User: The target is an L-Asc family PTS system IIB component from the Terrabacteria group, or one domain of it: MLKILMVCGAGLGSSFACQMSVESVLKELNVSAILDHADISSVGGSNADIIISAKNFEPQVKRYNTDATVIFLNGLVDKREIKEKLIPVLKEKGEL

The starting binder is an antibody Fv: VH: QVQLQESGPGLVKPSETLSLTCTVSGFSVEDNLWHWVRQAPGKGLEWLGVIFDPEHPIYNTPFTSRLTISVDTSKNQFSLKLSSVTAADTAVYYCAREDDDYFDHWGQGTLVTVSS VL: EIVLTQSPDFQSVTPKEKVTITCRASQSVGTVLHWYQQKPDQSPKLLIKHATTLDSGIPSRFSGSGSGTDFTLTINSLEAEDAATYYCQQTRDFPYTFGQGTKLEIK

The predicted pose of the binder on its target:
Amino acid sequence: MLKILMVCGAGLGSSFACQMSVESVLKELNVSAILDHADISSVGGSNADIIISAKNFEPQVKRYNTDATVIFLNGLVDKREIKEKLIPVLKEKGEL
Amino acid sequence: QVQLQESGPGLVKPSETLSLTCTVSGFSVEDNLWHWVRQAPGKGLEWLGVIFDPEHPIYNTPFTSRLTISVDTSKNQFSLKLSSVTAADTAVYYCAREDDDYFDHWGQGTLVTVSS
Amino acid sequence: EIVLTQSPDFQSVTPKEKVTITCRASQSVGTVLHWYQQKPDQSPKLLIKHATTLDSGIPSRFSGSGSGTDFTLTINSLEAEDAATYYCQQTRDFPYTFGQGTKLEIK
């Protein structure tokens, strides 16, 4: 089962909202995954398959050495953007 | 230019339902985190809740049994309903947008008075 | 629930003086604390985001500091237009909470 880590913001409110939006997209696509959220410092120790991050964290996330596929979002609760960026990655990983 | 505008009745009778609408321009309601905040006359700010899609409202604990926040994407609006009101619910009600964990845009506020 | 306690509740201040307002959180909020200014009959206006960052268009006489549980808003040379009520807000955890407010008046 795929593991997806959200690195969305410093506050738990925005990270929770991002996670719920990703869950909604996965439900629409009929894909199961394990979702978790964390601050940026967790990227380097993560065993996630996919990291979803706010665009403004791109410089910090790219400094970590990770095997995860990284997706950057402009809109953390924008389900259209989330779906557009997630579908190609899910296809690559054999879930679609 | 992002603008938020509250609208609704300014006077509500005790035990009835307070109903307000926030009309959003410049942004889609589907793309953002939308909040309701109120302020009783001469008092501080009180957070009521947030909505970021129709299925995921979150309410402040005292209001979970009385408060409904909803979104209407076709009108680019979100709404508040507060049932069983009393005089303690008299306040100025604000809608607000959250971006990057802070509220960057606020409506003008609308006073709702609960009086028999 | 994270309680924010501001101090003082009220202060009457001479123009050009330095003003300090504090906000204490009942548990750590990291840097996820923001400051708003509210003038009579107006909506709150964002001043400082994430403890220390001035919002666009805010005069440089305003500054914020702190992290964890103790935060400070400073006005380094008070202007008459700064008469308002000031609120801190945490958005670290639901429910979001505001401090009780600090009212500044000009002597």

Where do they meet?

Model: The site includes the target's G9–G11 loop, the helix running on from L12 through F16 and M20 to S24, and nearby D39, N56 and V77–K79. All structures and binding outcomes here are computed predictions, with no assay behind them. Binder residues carry HC or LC for heavy or light chain, and unmarked residues are the target's. Numbering is sequential along each chain rather than following an antibody scheme.

User: Each round edits the best design so far, the template. What does HC D101→L do? This CDR-H3 aspartate hydrogen-bonds to S14 and the G11 backbone.

Model: Predicted binding is much weaker, with no reliable pose, so the starting design remains the template. Leucine's side chain cannot accept hydrogen bonds, which this spot probably requires.

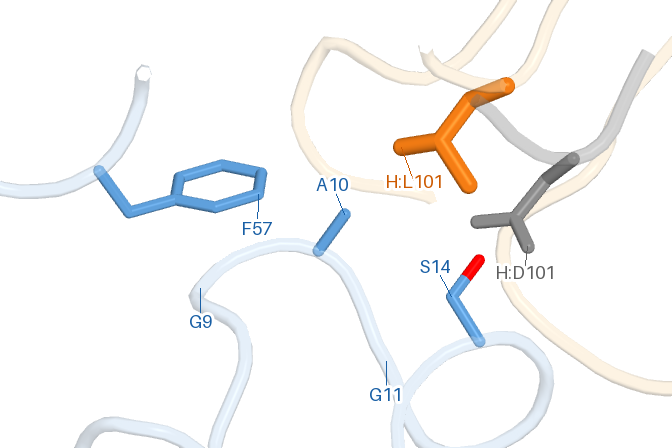
HC D101→L near G9, A10, G11, S14 and F57, with the old side chain gray, the new one orange and target residues blue. Dashes in these pictures mark polar contacts in a single prediction; only those that persist from model to model count as bonds in the text.

User: What about HC D101→Y with HC H56→I, whose histidine rests on M20?

Model: The pair is predicted to be very harmful, and the binder's placement becomes uncertain. Losing the aspartate again is a plausible cause, though the histidine edit may contribute.

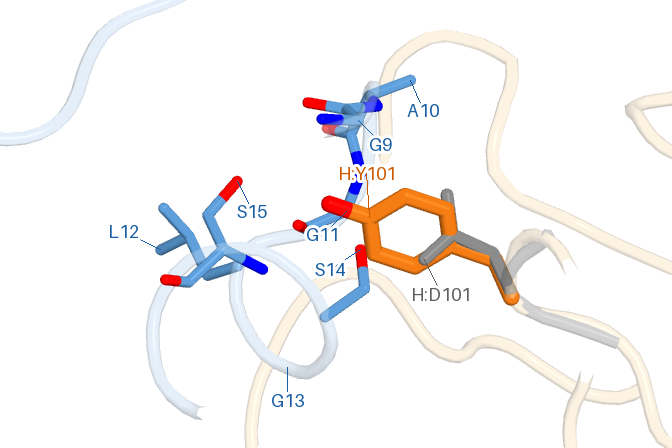
HC D101→Y, laid onto the template's pose, beside target residues G9 through S15.

User: Next is HC D53→Q with LC Y96→L. The aspartate lies against K79 in a salt bridge, and the tyrosine grazes G13 and S14.

Model: Predicted binding is far weaker, and no dependable pose emerges. Neutral glutamine cannot keep the salt bridge, but that loss cannot be separated from the loss of the tyrosine ring.

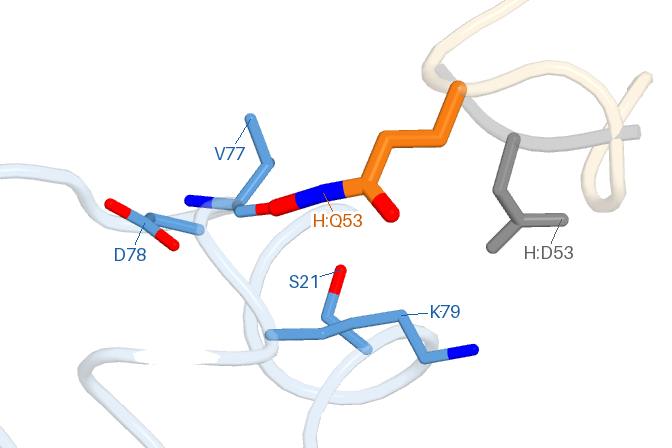
HC D53→Q near S21, V77, D78 and K79.

User: And HC E98→D with LC T91→S? The glutamate just reaches S14, while the threonine brushes G11, L12 and G13.

Model: Together they are predicted to be harmful. The shorter HC D98 has no lasting target contact, and LC S91 keeps the same faint ones. Such small differences do not clearly explain the result.

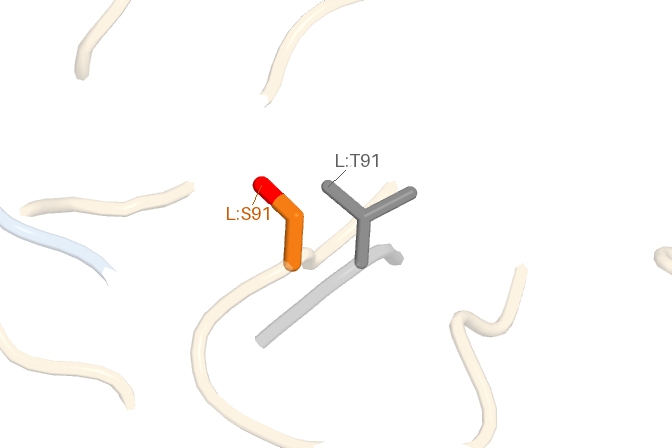
LC T91→S, with no target residue close enough to draw.

User: How about HC N32→F with HC I58→L? The asparagine skims V77, and the isoleucine sits against F16.

Model: Predicted binding is weaker, so the template is unchanged. The pose is too uncertain to reveal new contacts or show which edit is responsible.

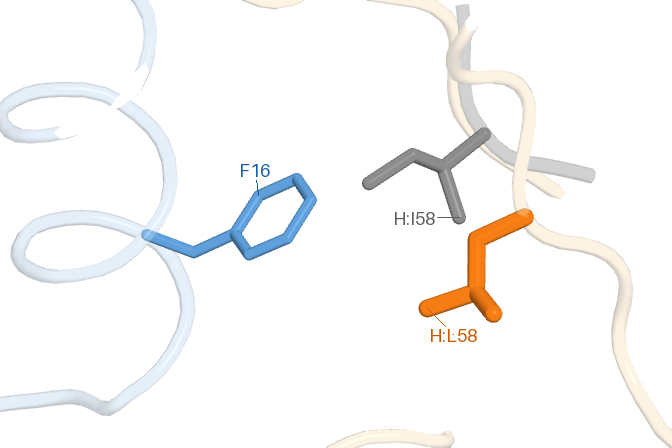
HC I58→L beside F16.

User: LC R92, in CDR-L3, leans on L12 and shares a backbone hydrogen bond with it. What happens with LC R92→M?

Model: Predicted binding is stronger, and this becomes the template. Methionine lies against G11, L12 and D39, and its backbone bonds to those of both L12 and G13. Elsewhere, HC D100 gains a hydrogen bond to N56, and HC D101 switches backbone partners from G11 to A10. A large uncharged side chain probably fits more closely over the surface that glycine leaves open.

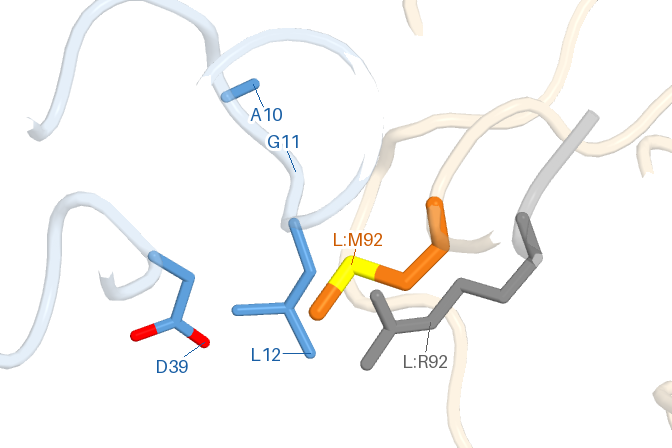
LC R92→M near A10, G11, L12 and D39.

User: The next round replaces that methionine, LC M92→Y, and adds HC N32→Q at the edge of V77. How does it fare?

Model: The pair is predicted to be helpful, and both edits enter the template. Tyrosine keeps the methionine's contacts and adds a hydrogen bond to D39, while HC Q32 still only skims V77. The added bond could explain the gain, but neither edit is tested alone.

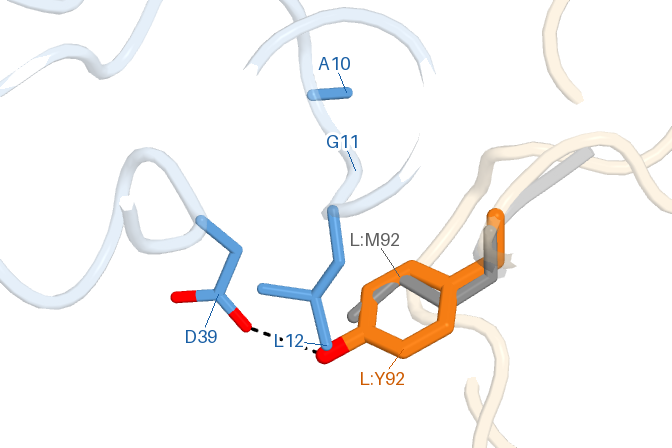
LC M92→Y near A10, G11, L12 and D39.

User: What of HC D31→G with LC G30→K? The aspartate now forms a salt bridge with K79 but presses against the like-charged D78. The glycine has no consistent contact.

Model: Predicted binding is stronger, and both edits carry forward. HC G31 only brushes V77 and D78, while LC K30 forms a salt bridge with D39. Relief of repulsion, the new charge pair, or both may outweigh the lost bridge to K79.

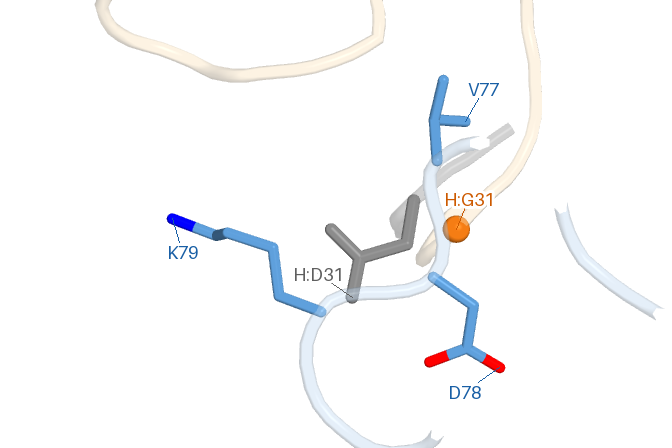
HC D31→G near V77, D78 and K79.

User: HC F52, in CDR-H2, covers A17, M20 and V77. What does HC F52→N do?

Model: It is predicted to be harmful and is not kept. Asparagine retains V77 and hydrogen-bonds to S21 and the A17 backbone, while HC I58 picks up M20 and LC F94 picks up F16. These gains apparently cannot replace an aromatic ring over a hydrophobic patch.

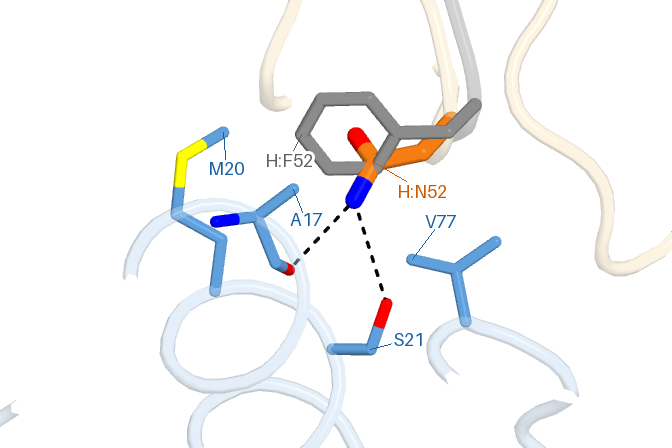
HC F52→N among A17, M20, S21 and V77.

User: And HC D53→Y with HC H56→W? Here the aspartate hydrogen-bonds to S24 and pairs with K79, and the histidine still rests on M20.

Model: Predicted binding is much weaker. HC Y53 scarcely reaches V77, and HC W56 only grazes M20. The polar bonds disappear with little packing in return, which probably explains the drop, though each edit's share is unknown.

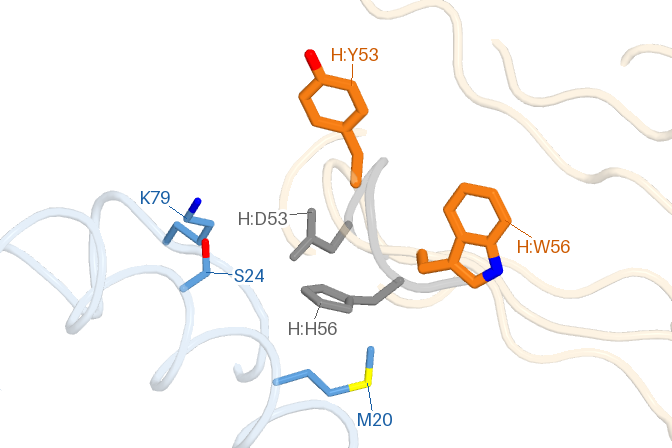
HC D53→Y and HC H56→W near M20, S24 and K79.

User: What if LC Y92→R restores the arginine? The tyrosine lies over G11 and L12, hydrogen-bonds to D39, and makes backbone bonds with L12 and G13.

Model: Predicted binding is weaker, so tyrosine stays. Arginine keeps the backbone bonds and L12 packing, bonds to the A10 backbone and forms a salt bridge with D39. It no longer covers G11, although HC D101 and LC V32 gain contacts there. As with methionine, covering G11 from this position seems to matter more than charge.

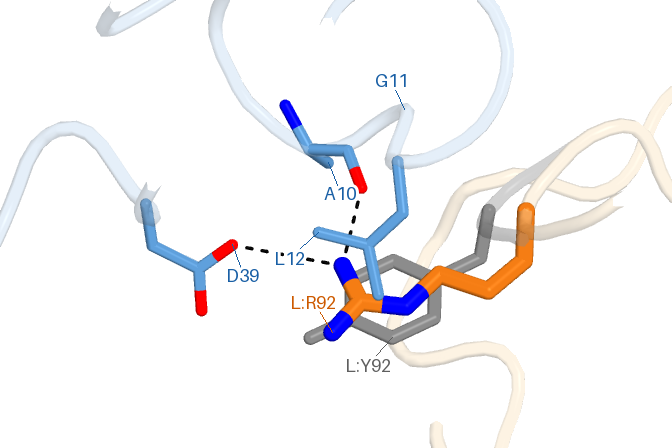
LC Y92→R near A10, G11, L12 and D39.

User: How does HC F52→W do on the patch of A17, M20 and V77?

Model: It is predicted to be harmless, with no clear gain, so the template keeps phenylalanine. Tryptophan covers the same residues, suggesting that either aromatic ring supplies what asparagine lacks.

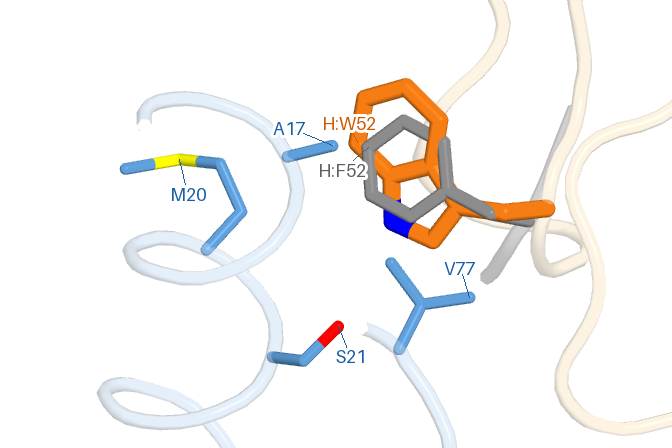
HC F52→W among A17, M20, S21 and V77.

User: HC L33, in CDR-H1, nestles against V77. What about HC L33→D?

Model: This edit is predicted to be very harmful. Aspartate hardly reaches V77, and it probably both removes hydrophobic packing and puts a charge in nonpolar surroundings.

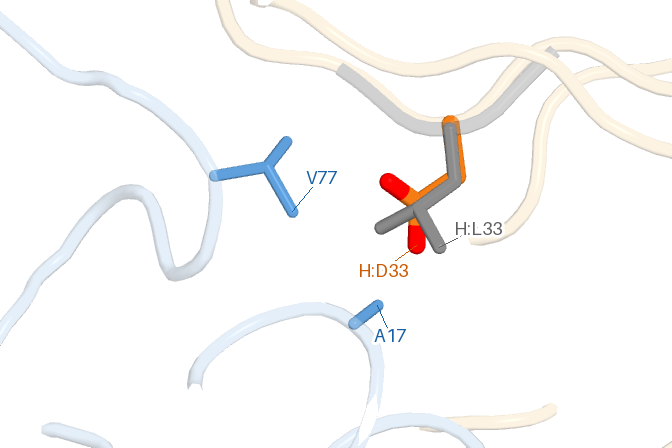
HC L33→D near A17 and V77.

User: Suppose HC F52→W comes with LC D93→E, whose aspartate sits against L12?

Model: Predicted binding is about the same, and neither edit is kept. Tryptophan again covers A17, M20 and V77, while LC E93 only brushes L12 and G13. The aspartate's packing appears dispensable here.

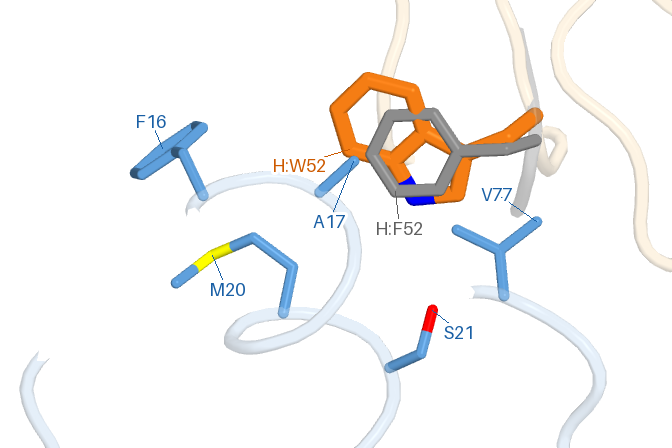
HC F52→W near F16, A17, M20, S21 and V77.

User: What follows from LC Y92→T with LC F94→Y? The tyrosine side chain engages G11, L12 and D39, and the phenylalanine lies on G13.

Model: Predicted binding is far weaker. LC T92 keeps only the backbone bonds to L12 and G13, and LC D93 loses its packing against L12. LC Y94 still lies on G13. Threonine may be too small to cover this surface, although the added hydroxyl on LC Y94 could also hurt.

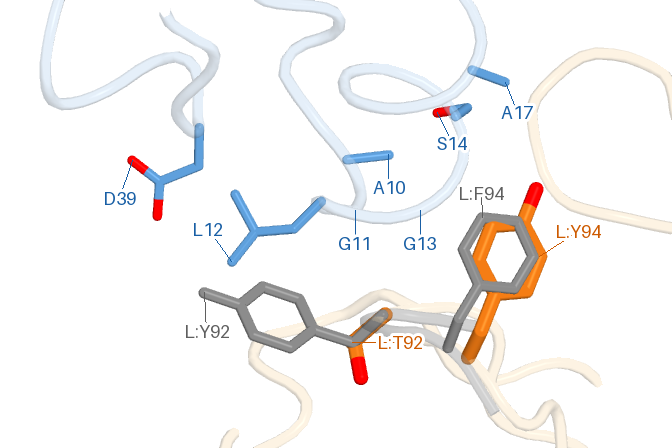
LC Y92→T and LC F94→Y near A10 through S14, A17 and D39.

User: What does HC I58→L do by itself, at the contact with F16?

Model: It is predicted to be harmless, and the template stays as it is. Leucine meets F16 just as isoleucine does. That points toward HC N32→F as the problem in the earlier pairing, though the template differs between the rounds.

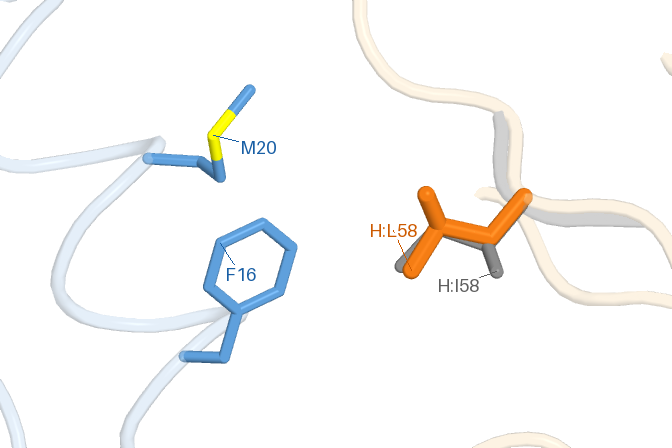
HC I58→L near F16 and M20.

User: And HC D100→N with LC Y96→F? The aspartate hydrogen-bonds to N56, and the tyrosine grazes G13 and S14.

Model: The combination is predicted to be harmful. HC N100 keeps the N56 bond, but LC F96 has no lasting contact. HC D101 also loses its bond to A10, while LC F94 gains contact with F16. The missing charge or hydroxyl may help position CDR-H3.

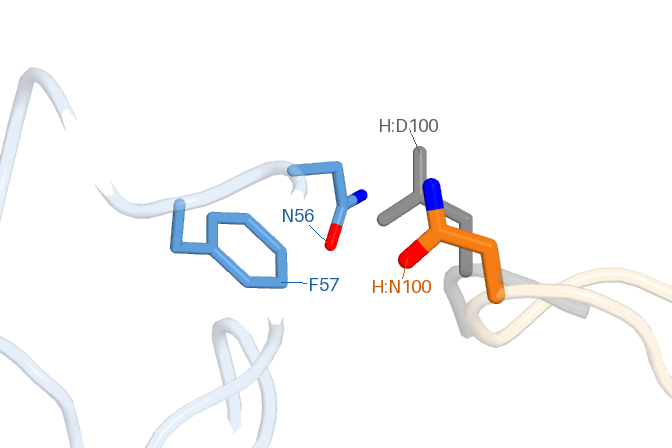
HC D100→N beside N56 and F57.

User: What about HC F52→L with HC D101→L? The ring covers A17, M20 and V77, and the aspartate bonds to S14 and the A10 backbone.

Model: Predicted binding is much weaker, with no trustworthy pose, so neither edit is kept. HC D101→L alone has a similar effect on the starting design, so this says little about leucine in place of HC F52.

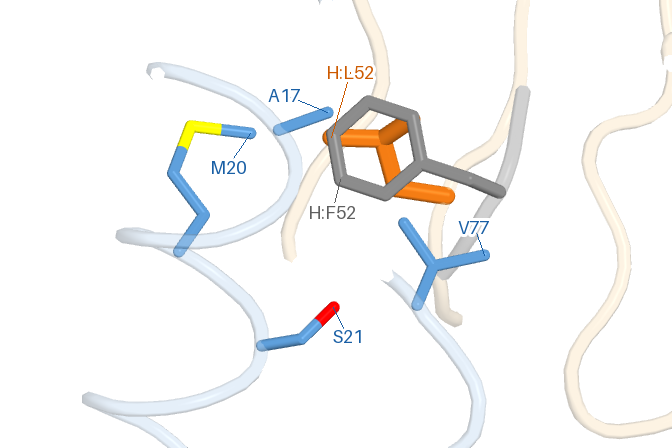
HC F52→L among A17, M20, S21 and V77.

User: Which design is best overall?

Model: It is the template carrying HC D31→G, HC N32→Q, LC G30→K and LC R92→Y: VH: QVQLQESGPGLVKPSETLSLTCTVSGFSVEGQLWHWVRQAPGKGLEWLGVIFDPEHPIYNTPFTSRLTISVDTSKNQFSLKLSSVTAADTAVYYCAREDDDYFDHWGQGTLVTVSS VL: EIVLTQSPDFQSVTPKEKVTITCRASQSVKTVLHWYQQKPDQSPKLLIKHATTLDSGIPSRFSGSGSGTDFTLTINSLEAEDAATYYCQQTYDFPYTFGQGTKLEIK

Its predicted binding is far stronger than the starting design's, and its interface is modelled with confidence.

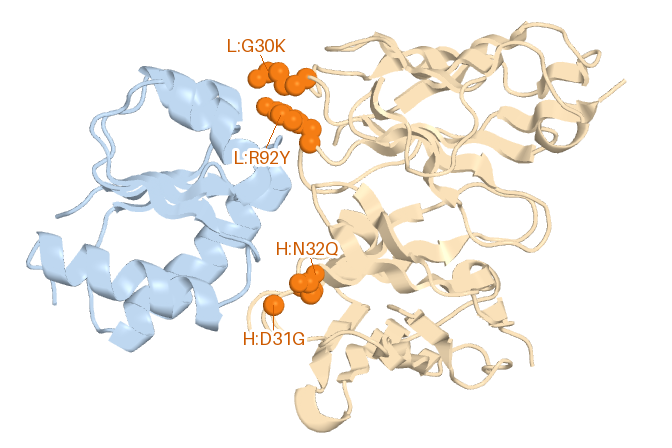
The whole final complex, with the target pale blue, the binder pale orange and side chains that differ from the start as orange spheres.

User: What does this target want from a binder?

Model: Around A10–S14, the predictions favor aspartate at HC 101 to accept hydrogen bonds, and a large uncharged residue at LC 92 to cover G11 and L12 while its backbone bonds to L12 and G13. Tyrosine there also hydrogen-bonds to D39.

On the hydrophobic face, they favor leucine at HC 33 against V77, phenylalanine or tryptophan at HC 52 over A17, M20 and V77, and isoleucine or leucine at HC 58 against F16.

Paired edits give less direct support for HC D53 facing K79 and S24, LC K30 facing D39, HC H56 on M20, HC D100 at N56, keeping LC Y96, and having no acid at HC 31 beside D78.

The predictions argue against leucine or tyrosine at HC 101, an acid at HC 33, a small polar residue at HC 52, and arginine or possibly a short side chain at LC 92. At HC 52 and LC 92 alike, they favor keeping broad packing over trading it for extra polar bonds.